The target was L-fucose mutarotase: MLKGIHPALSPELLKTLAEMGHGDEIVLADAHFPAHSLHKNVIRADGISIDILLEAITPLFEFDAYVDAPLLMMKAVEGDSLDPNVETRYLNAIESAVGFTPNLTCLERFDFYTRAKQAYAVVVSGEIAKYGNIIIKKGVTPIL

The starting antibody Fv, with VH and VL each numbered sequentially: VH: EVTLKESGPALVKPTQTLTLTCTFSGFSLSTTRHGLGWIRQPPGKALEWLANIYSVDIKAYNPSLKNRLTISKDTSKNQVVLTMTNMDPVDTATYYCARTKFYSFGVWGQGTMVTVSS VL: DIQMTQSPSSLSASVGDRVTITCLASEDIRLKLAWYQQKPGKAPKLLIYAALDLESGVPSRFSGSGSGTDYTLTISSLQPEDFATYYCQQAKENIYTFGGGTKVEIK

In silico complex, binder last:
Amino acid sequence: MLKGIHPALSPELLKTLAEMGHGDEIVLADAHFPAHSLHKNVIRADGISIDILLEAITPLFEFDAYVDAPLLMMKAVEGDSLDPNVETRYLNAIESAVGFTPNLTCLERFDFYTRAKQAYAVVVSGEIAKYGNIIIKKGVTPIL
Amino acid sequence: EVTLKESGPALVKPTQTLTLTCTFSGFSLSTTRHGLGWIRQPPGKALEWLANIYSVDIKAYNPSLKNRLTISKDTSKNQVVLTMTNMDPVDTATYYCARTKFYSFGVWGQGTMVTVSS
Amino acid sequence: DIQMTQSPSSLSASVGDRVTITCLASEDIRLKLAWYQQKPGKAPKLLIYAALDLESGVPSRFSGSGSGTDYTLTISSLQPEDFATYYCQQAKENIYTFGGGTKVEIK
């Protein structure tokens, strides 16, 4: 464990976050997501919920300021429903960590999977919620 | 204990610029996960949001009033300042500052009445 | 711009009654809704945030429900101190809009 670094951040995840550039995206995948089928760079965070991962990750980098919604989640497929409190839980985790919640847009299932294939990495979590996947777009880290 | 107090002129003439100051204590905008907003209420009418400013120096404005509003902060003085240009009698209202809480306003000042008349 | 239609504009009820107030958003606001109580001459007080969550110190007779475009504030057993005007407020995309208010009068 490192001082000032949340214990949910594995060495591999820390390395990945540091490697990501402006506009790169990372997927935080629920336990149902077919990460290994969709992506070559999969990081496992089994047993860690996505709200905890958001608390750990979001203080470490800026959200992309060049897009209307640097946060992306998935819509339920036709004939299914989702728990809207999942989004609320995630946004509350981000607000608690960084003091502001960026805009969030929901994508159709196909569009979400297409977007996830283009991500820098996919983190598989212990999140059990259906439709609990979130994509985060990294922005420019300001020099102070 | 968190407190907020609005200050500014009680009377403003049409076309003048209104400057309101919110002085707060019990938290800091430089080190906390909070923002501060301005909301007004004309006598006998509903609440209307004006602007927010956050500790991360992000600002949001009511789109219908955006060209008239400027919000800024002075974290060394625990103050947030709202400026509203080209005041008109329809802008007569009680003006509140409030601390944000997850898509809402959790702590409010007592408000300050501003009358706009000749 | 998201419009909030709050109803009724006023109501009268007796102590002990169950009271419901509704807000209708012009589009899905995904639980980004708050409820406030305002007594005459006072600042608003937050009751419910995130549509469903009770603010600390607010009596449990207050509850929020709904999703999508339709949201409801319920007072399960009206008390004399609940005489006030109630407002809903949405915050989708960090743009804030209040409903027109509901004045609750005790018979």
């Amino acid at each position: 464990m490192l001082k000032g670094i949340h214990p949910a951040l594995s060495p591999e995840l820390l390395k990945t976050l540091a490697e990501m550039g402006h506009g790169d995206e990372i997927v935080l995948a629920d336990a149902h997501f077919p990460a290994h089928s969709l992506h070559k760079n999969v990081i496992r965070a089994d047993g860690i919920s996505i709200d905890i991962l958001l608390e750990a990750i979001t203080p470490l980098f800026e959200f992309d300021a060049y897009v209307d919604a640097p946060l992306l989640m998935m819509k339920a497929v036709e004939g299914d429903s989702l728990d809207p409190n999942v989004e609320t839980r995630y946004l509350n985790a981000i607000e608690s960590a960084v003091g502001f919640t960026p805009n969030l847009t929901c994508l159709e299932r196909f569009d979400f999977y297409t977007r996830a294939k283009q991500a820098y990495a996919v983190v598989v979590s212990g999140e059990i919620a259906k439709y609990g996947n979130i994509i985060i777009k990294k922005g420019v880290t300001p020099i102070l | 204990e968190v407190t907020l107090k609005e200050s500014g002129p009680a009377l403003v003439k049409p076309t003048q610029t209104l400057t309101l100051t919110c002085t707060f204590s019990g938290f800091s905008l430089s080190t906390t996960r909070h923002g501060l907003g301005w909301i007004r209420q004309p006598p006998g009418k509903a609440l209307e949001w004006l602007a927010n400013i956050y500790s991360v120096d992000i600002k949001a404005y009511n789109p219908s009033l955006k060209n008239r509003l400027t919000i800024s902060k002075d974290t060394s003085k625990n103050q947030v300042v709202l400026t509203m240009t080209n005041m008109d009698p329809v802008d007569t209202a009680t003006y509140y500052c409030a601390r944000t809480k997850f898509y809402s306003f959790g702590v409010w000042g007592q408000g300050t009445m501003v009358t706009v008349s000749s | 711009d998201i419009q909030m239609t709050q109803s009724p504009s006023s109501l009268s009820a007796s102590v002990g009654d169950r009271v419901t107030i509704t807000c209708l958003a012009s589009e899905d606001i995904r639980l980004k809704l708050a409820w406030y109580q305002q007594k005459p001459g006072k600042a608003p007080k937050l009751l419910i945030y995130a549509a469903l969550d009770l603010e600390s110190g607010v009596p449990s007779r207050f509850s929020g429900s709904g999703s999508g475009t339709d949201y409801t504030l319920t007072i399960s057993s009206l008390q004399p101190e609940d005489f006030a005007t109630y407002y809903c407020q949405q915050a989708k995309e960090n743009i804030y809009t209040f409903g027109g208010g509901t004045k609750v009068e005790i018979k």

All structures and outcomes here were predicted by computer and judged at the binding interface, not measured.

Swapping in VL E93N left predicted binding about where it started. The CDR-L3 glutamate had rested against target N103, while the shorter, neutral asparagine only grazed N103 and L104. Neither the charge nor that contact seemed to matter much, and the starting Fv remained the working design.

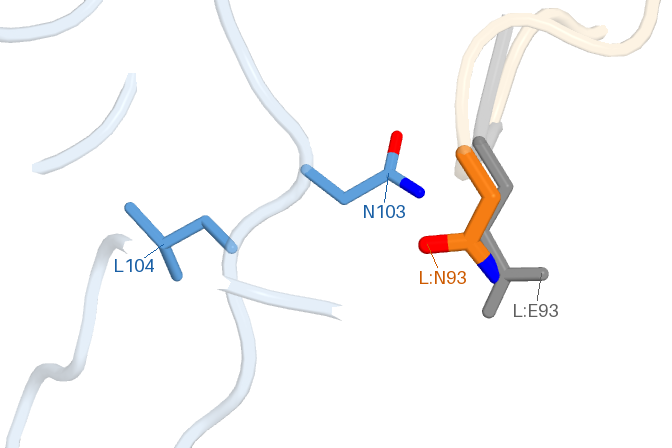
VL E93N, with the old side chain in gray, the new one in orange, and target N103 and L104 in blue. Here and below, any dashes link polar atoms that lie close in one sampled model; only those that persist from model to model count as bonds in the text.

Next came VH F102Y, which greatly diminished predicted binding. The CDR-H3 phenylalanine had lain along a target helix, against T88, L91, N92 and E95, with a backbone hydrogen bond to E95. With tyrosine, the Fv could not be placed reliably. The only addition was a hydroxyl, so the site probably lacked room for it or a partner to satisfy it.

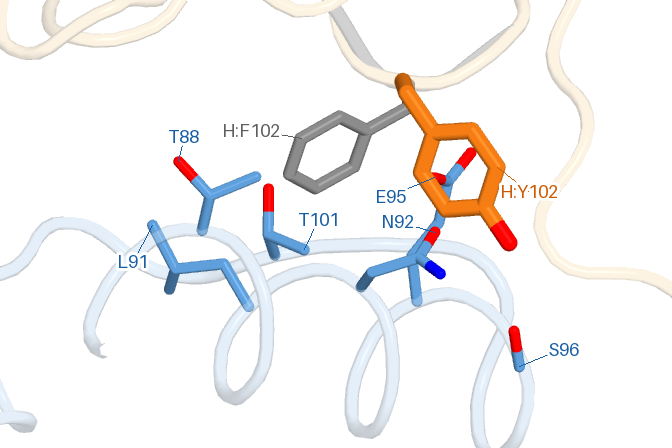
VH F102Y overlaid on the earlier pose, with target T88, L91, N92 and E95.

The variant with VH R33F and VL L31V was predicted to bind far less strongly. The CDR-H1 arginine had contacted target S96 and A97, and the CDR-L1 leucine had covered target P84 and N85. No trustworthy complex emerged, so either the rigid ring or the shorter valine could have been responsible.

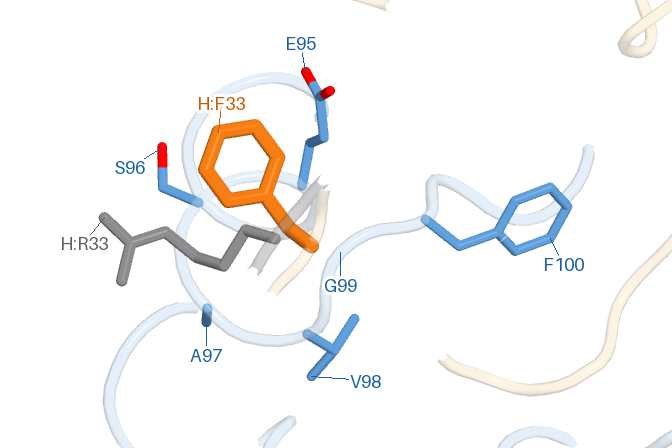
VH R33F superimposed on the earlier pose, beside target E95 through F100.

Checked in silico, VL L52F with VL E93N looked like a wash. In CDR-L2, phenylalanine skimmed target N85 just as leucine had, and the asparagine again lightly touched target N103 and L104. The larger ring found nothing more to hold, and the pair was set aside.

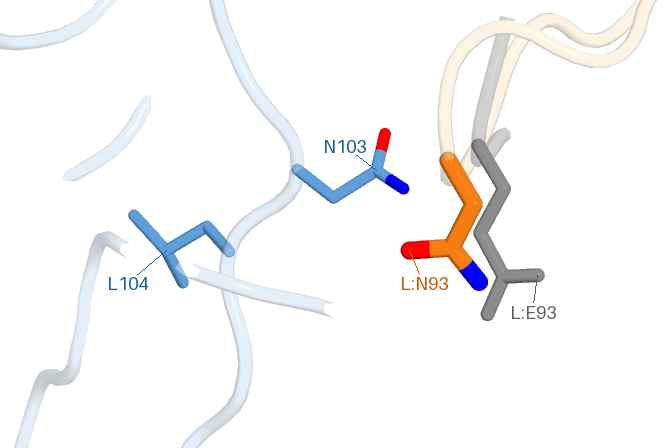
VL E93N next to target N103 and L104.

Computationally, the Fv carrying VL R30G and VL L31F bound much less favorably than the working design. The CDR-L1 arginine had formed a salt bridge with target E87 and a hydrogen bond to the backbone of target L104. Glycine could supply neither, and phenylalanine may have crowded target P84 and N85. Without a dependable pose, both explanations remained guesses.

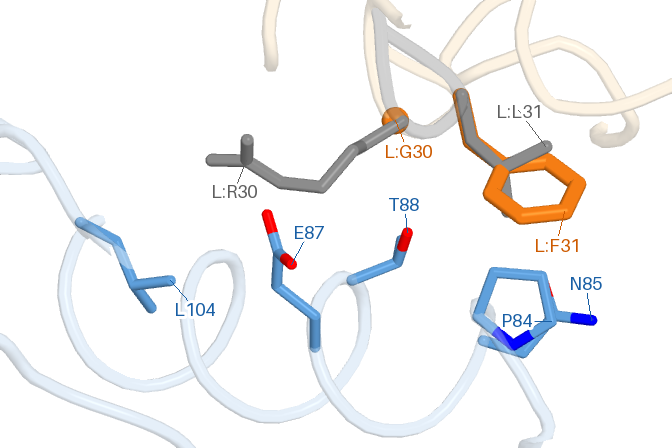
VL R30G and L31F laid over the earlier pose, with target P84, N85, E87 and L104.

With VH A60Y and VL E93N swapped in, the Fv became a stronger predicted binder. The CDR-H2 alanine had made no consistent contact, whereas tyrosine just reached target F100 and N103. The asparagine brushed target N103 and L104 as before. Since it had been neutral alone, the gain probably came from the tyrosine or the combination, although such light contacts hardly explained it. Both changes entered the working design.

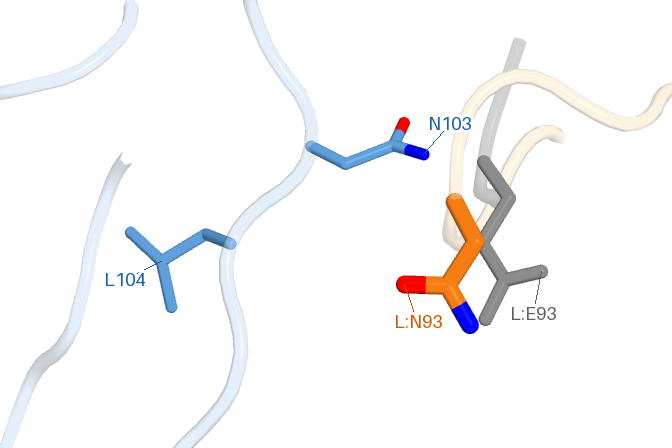
VL E93N alongside target N103 and L104.

When VH Y54W and VH F102N were examined together, modelled binding fell sharply. The CDR-H2 tyrosine had leaned on target F100, and the phenylalanine on the helix around target L91. The variant had no convincing docked position. Trading a broad nonpolar ring for a small amide was a plausible cause, but so was the bulkier tryptophan.

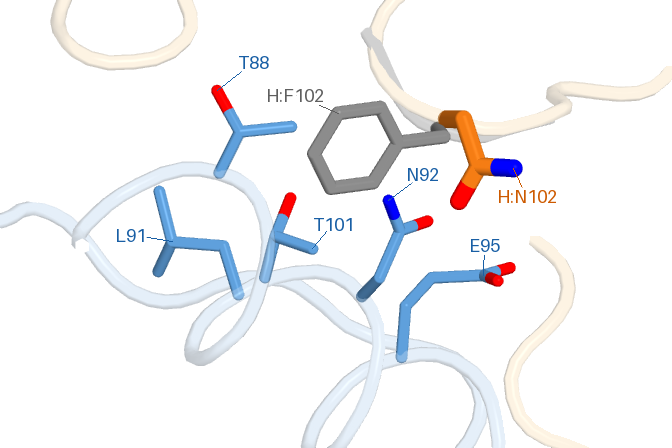
VH F102N overlaid on the earlier pose, facing target T88, L91, N92 and E95.

The VH R33F and VH Y60H variant was expected to bind far more weakly. In the working design, the arginine now donated a hydrogen bond to the backbone of target A97 and lay against V98 and G99, while the tyrosine grazed target F100 and N103. The new complex was too uncertain to interpret. Both variants containing VH R33F had fared badly, casting suspicion on it without isolating it.

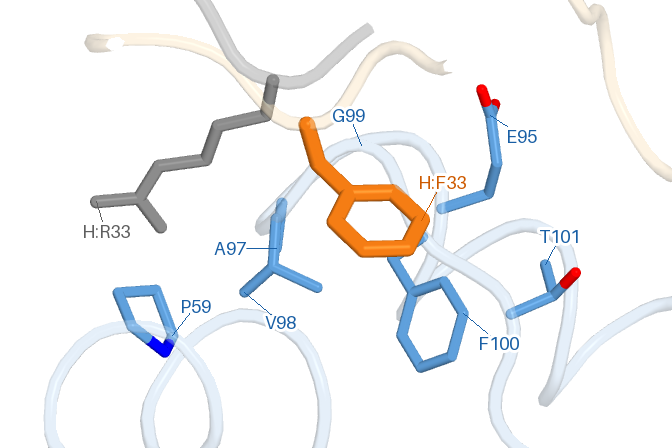
VH R33F superimposed on the earlier pose, near target A97, V98, G99 and F100.

In silico, VH Y103L looked like an upgrade. This CDR-H3 tyrosine had touched target L91 and T101, and leucine kept only T101, so the contacts did not account for the gain. Perhaps a smaller side chain fitted more easily between helix and loop. The leucine was carried forward.

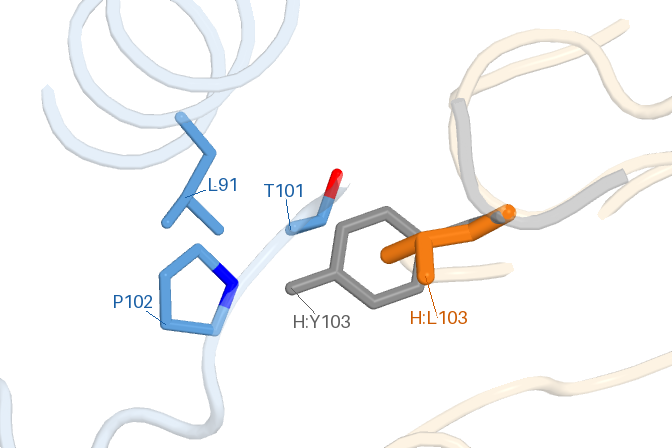
VH Y103L with target L91, T101 and P102.

By calculation, the Fv with VH R33L and VL L31W bound less well than the working design. The new leucine still lay against target A97, V98 and G99 but lost the hydrogen bond to the A97 backbone. Tryptophan shifted the CDR-L1 contact from target P84 and N85 to L82 and P84, and VL L52 gained contact with P84. The new packing apparently did not repay the losses, though neither change could be blamed alone.

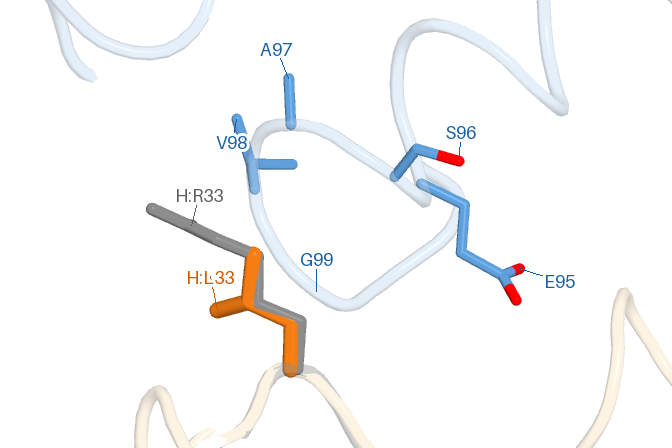
VH R33L beside target E95 through G99.

Introducing VH R33K and VL L52S gave a stronger binder in the prediction. Lysine preserved the hydrogen bond to the target A97 backbone and the packing along A97, V98 and G99. A positive donor generally suits the exposed carbonyls at the end of a helix. Serine gave up a marginal contact with target N85. The contacts did not reveal which change helped, and both joined the working design.

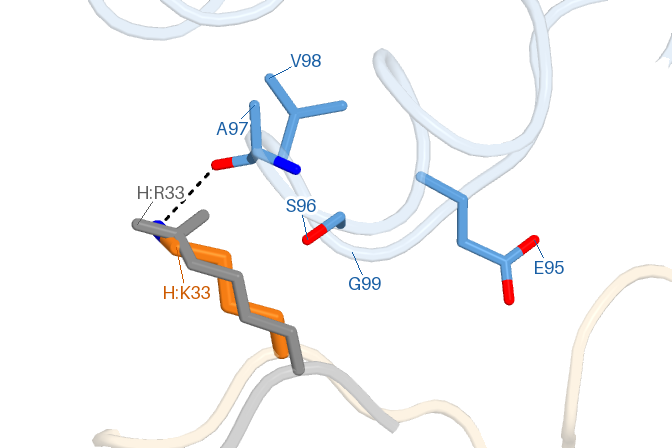
VH R33K next to target E95 through G99.

VH Y60F was examined next, and computed binding was essentially unaffected. Tyrosine had skimmed target F100, T101 and N103, whereas phenylalanine settled against F100 alone. The hydroxyl seemed dispensable, but removing it brought no advantage, so tyrosine stayed.

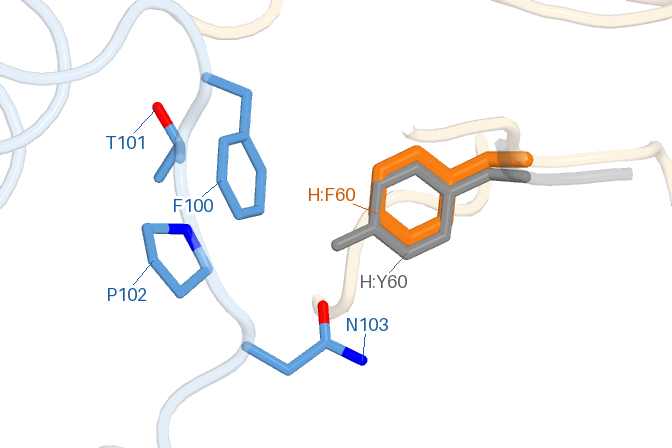
VH Y60F with target F100 through N103.

The VH Y60Q variant was predicted to bind about as strongly as the working design. Glutamine only brushed target F100, and two other contacts disappeared, VH K33 with target G99 and VH V56 with target F100. The position evidently did not require a ring, but the change was not kept.

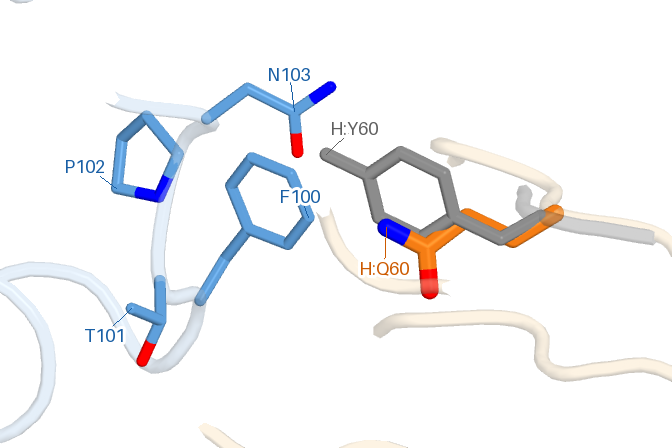
VH Y60Q beside target F100 through N103.

Modelled together, VH Y60M and VH F102H looked like a downgrade. Methionine rested on target F100, as VL N94 now did too. Histidine kept the backbone hydrogen bond to target E95 and added hydrogen bonds to N92 and E95, but retained packing only with N92. Because VH position 60 had tolerated other residues, the likelier cause was lost nonpolar coverage of target T88 and L91, though histidine was not tested alone.

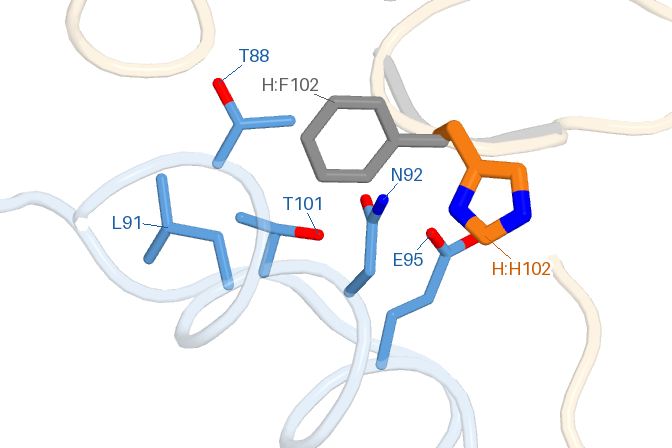
VH F102H facing target T88, L91, N92 and E95.

Computationally, the Fv carrying VL L31A bound far less favorably than the working design. Leucine had covered target P84 and N85, while alanine scarcely reached P84. New packing between VL N93 and target N103 did not compensate. This single change argued that a nonpolar side chain long enough to cover the proline ring was important.

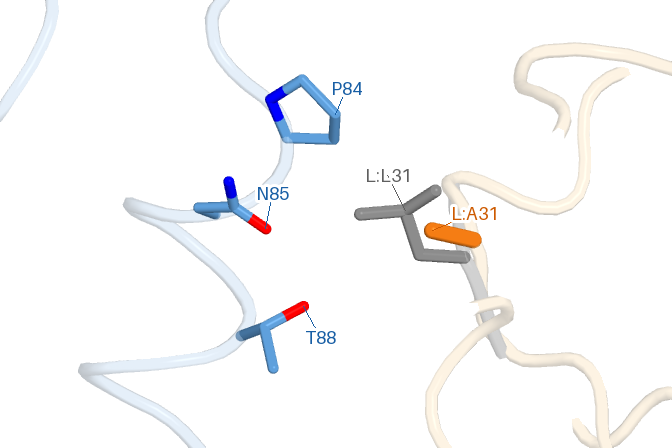
VL L31A with target P84, N85 and T88.

Swapping in VH V56I and VL R30M produced a weaker predicted binder. In CDR-H2, isoleucine sat against target F100 as valine had. Methionine moved onto target P84, giving up the arginine's salt bridge to E87, its hydrogen bond to the L104 backbone and its contact with C106. Those losses offered the readier explanation, although the two changes were not separated.

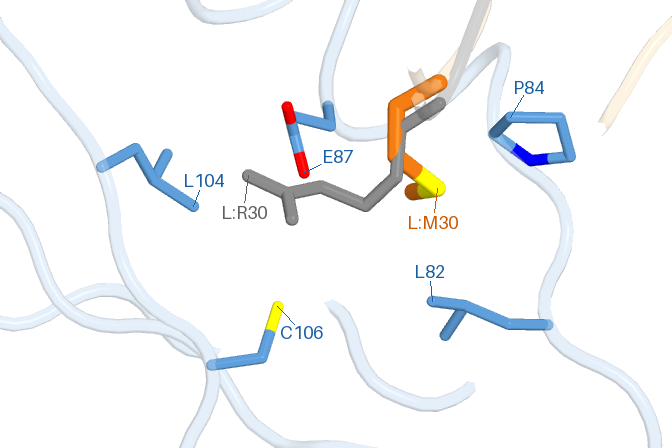
VL R30M among target P84, E87, L104 and C106.

The best design combined VH R33K, A60Y and Y103L with VL L52S and E93N. Its interface was confidently modelled, and its predicted binding was far better than that of the starting Fv.

Its sequence was: VH: EVTLKESGPALVKPTQTLTLTCTFSGFSLSTTKHGLGWIRQPPGKALEWLANIYSVDIKYYNPSLKNRLTISKDTSKNQVVLTMTNMDPVDTATYYCARTKFLSFGVWGQGTMVTVSS VL: DIQMTQSPSSLSASVGDRVTITCLASEDIRLKLAWYQQKPGKAPKLLIYAASDLESGVPSRFSGSGSGTDYTLTISSLQPEDFATYYCQQAKNNIYTFGGGTKVEIK

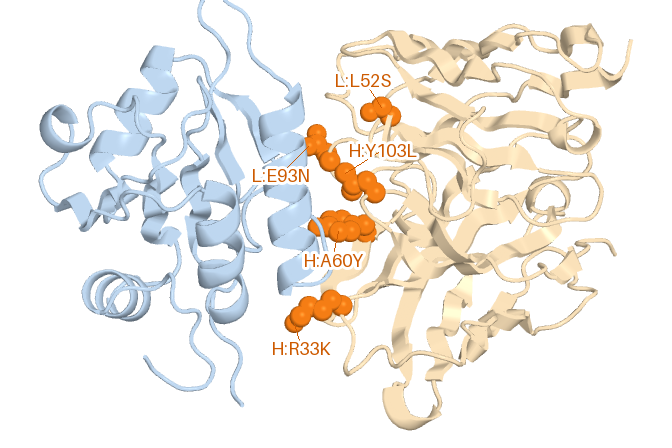
The final complex, with the target in pale blue, the Fv in pale orange and side chains that differ from the start as orange spheres.

Overall, the predictions favored closely fitted nonpolar side chains at two places: phenylalanine at VH 102, along the target helix from T88 to E95, and leucine at VL 31, over target P84 and N85. They also favored lysine at VH 33, bonding to the target A97 backbone, and arginine at VL 30, pairing with target E87, although that evidence came from combined changes. Leucine was preferred to tyrosine at VH 103, while VH 60 accepted tyrosine, phenylalanine or glutamine about equally. In the final model, VH Y54, V56 and I58 gathered around target F100, VL K32 also bridged to target E87, and VL N94 hydrogen-bonded to target N103 and the T101 backbone, but none of these was probed individually. The predictions argued against adding polarity at VH 102 or cutting VL 31 back to alanine and, less directly, against bulky aromatics at VL 31 or giving up the positive donors at VH 33 and VL 30.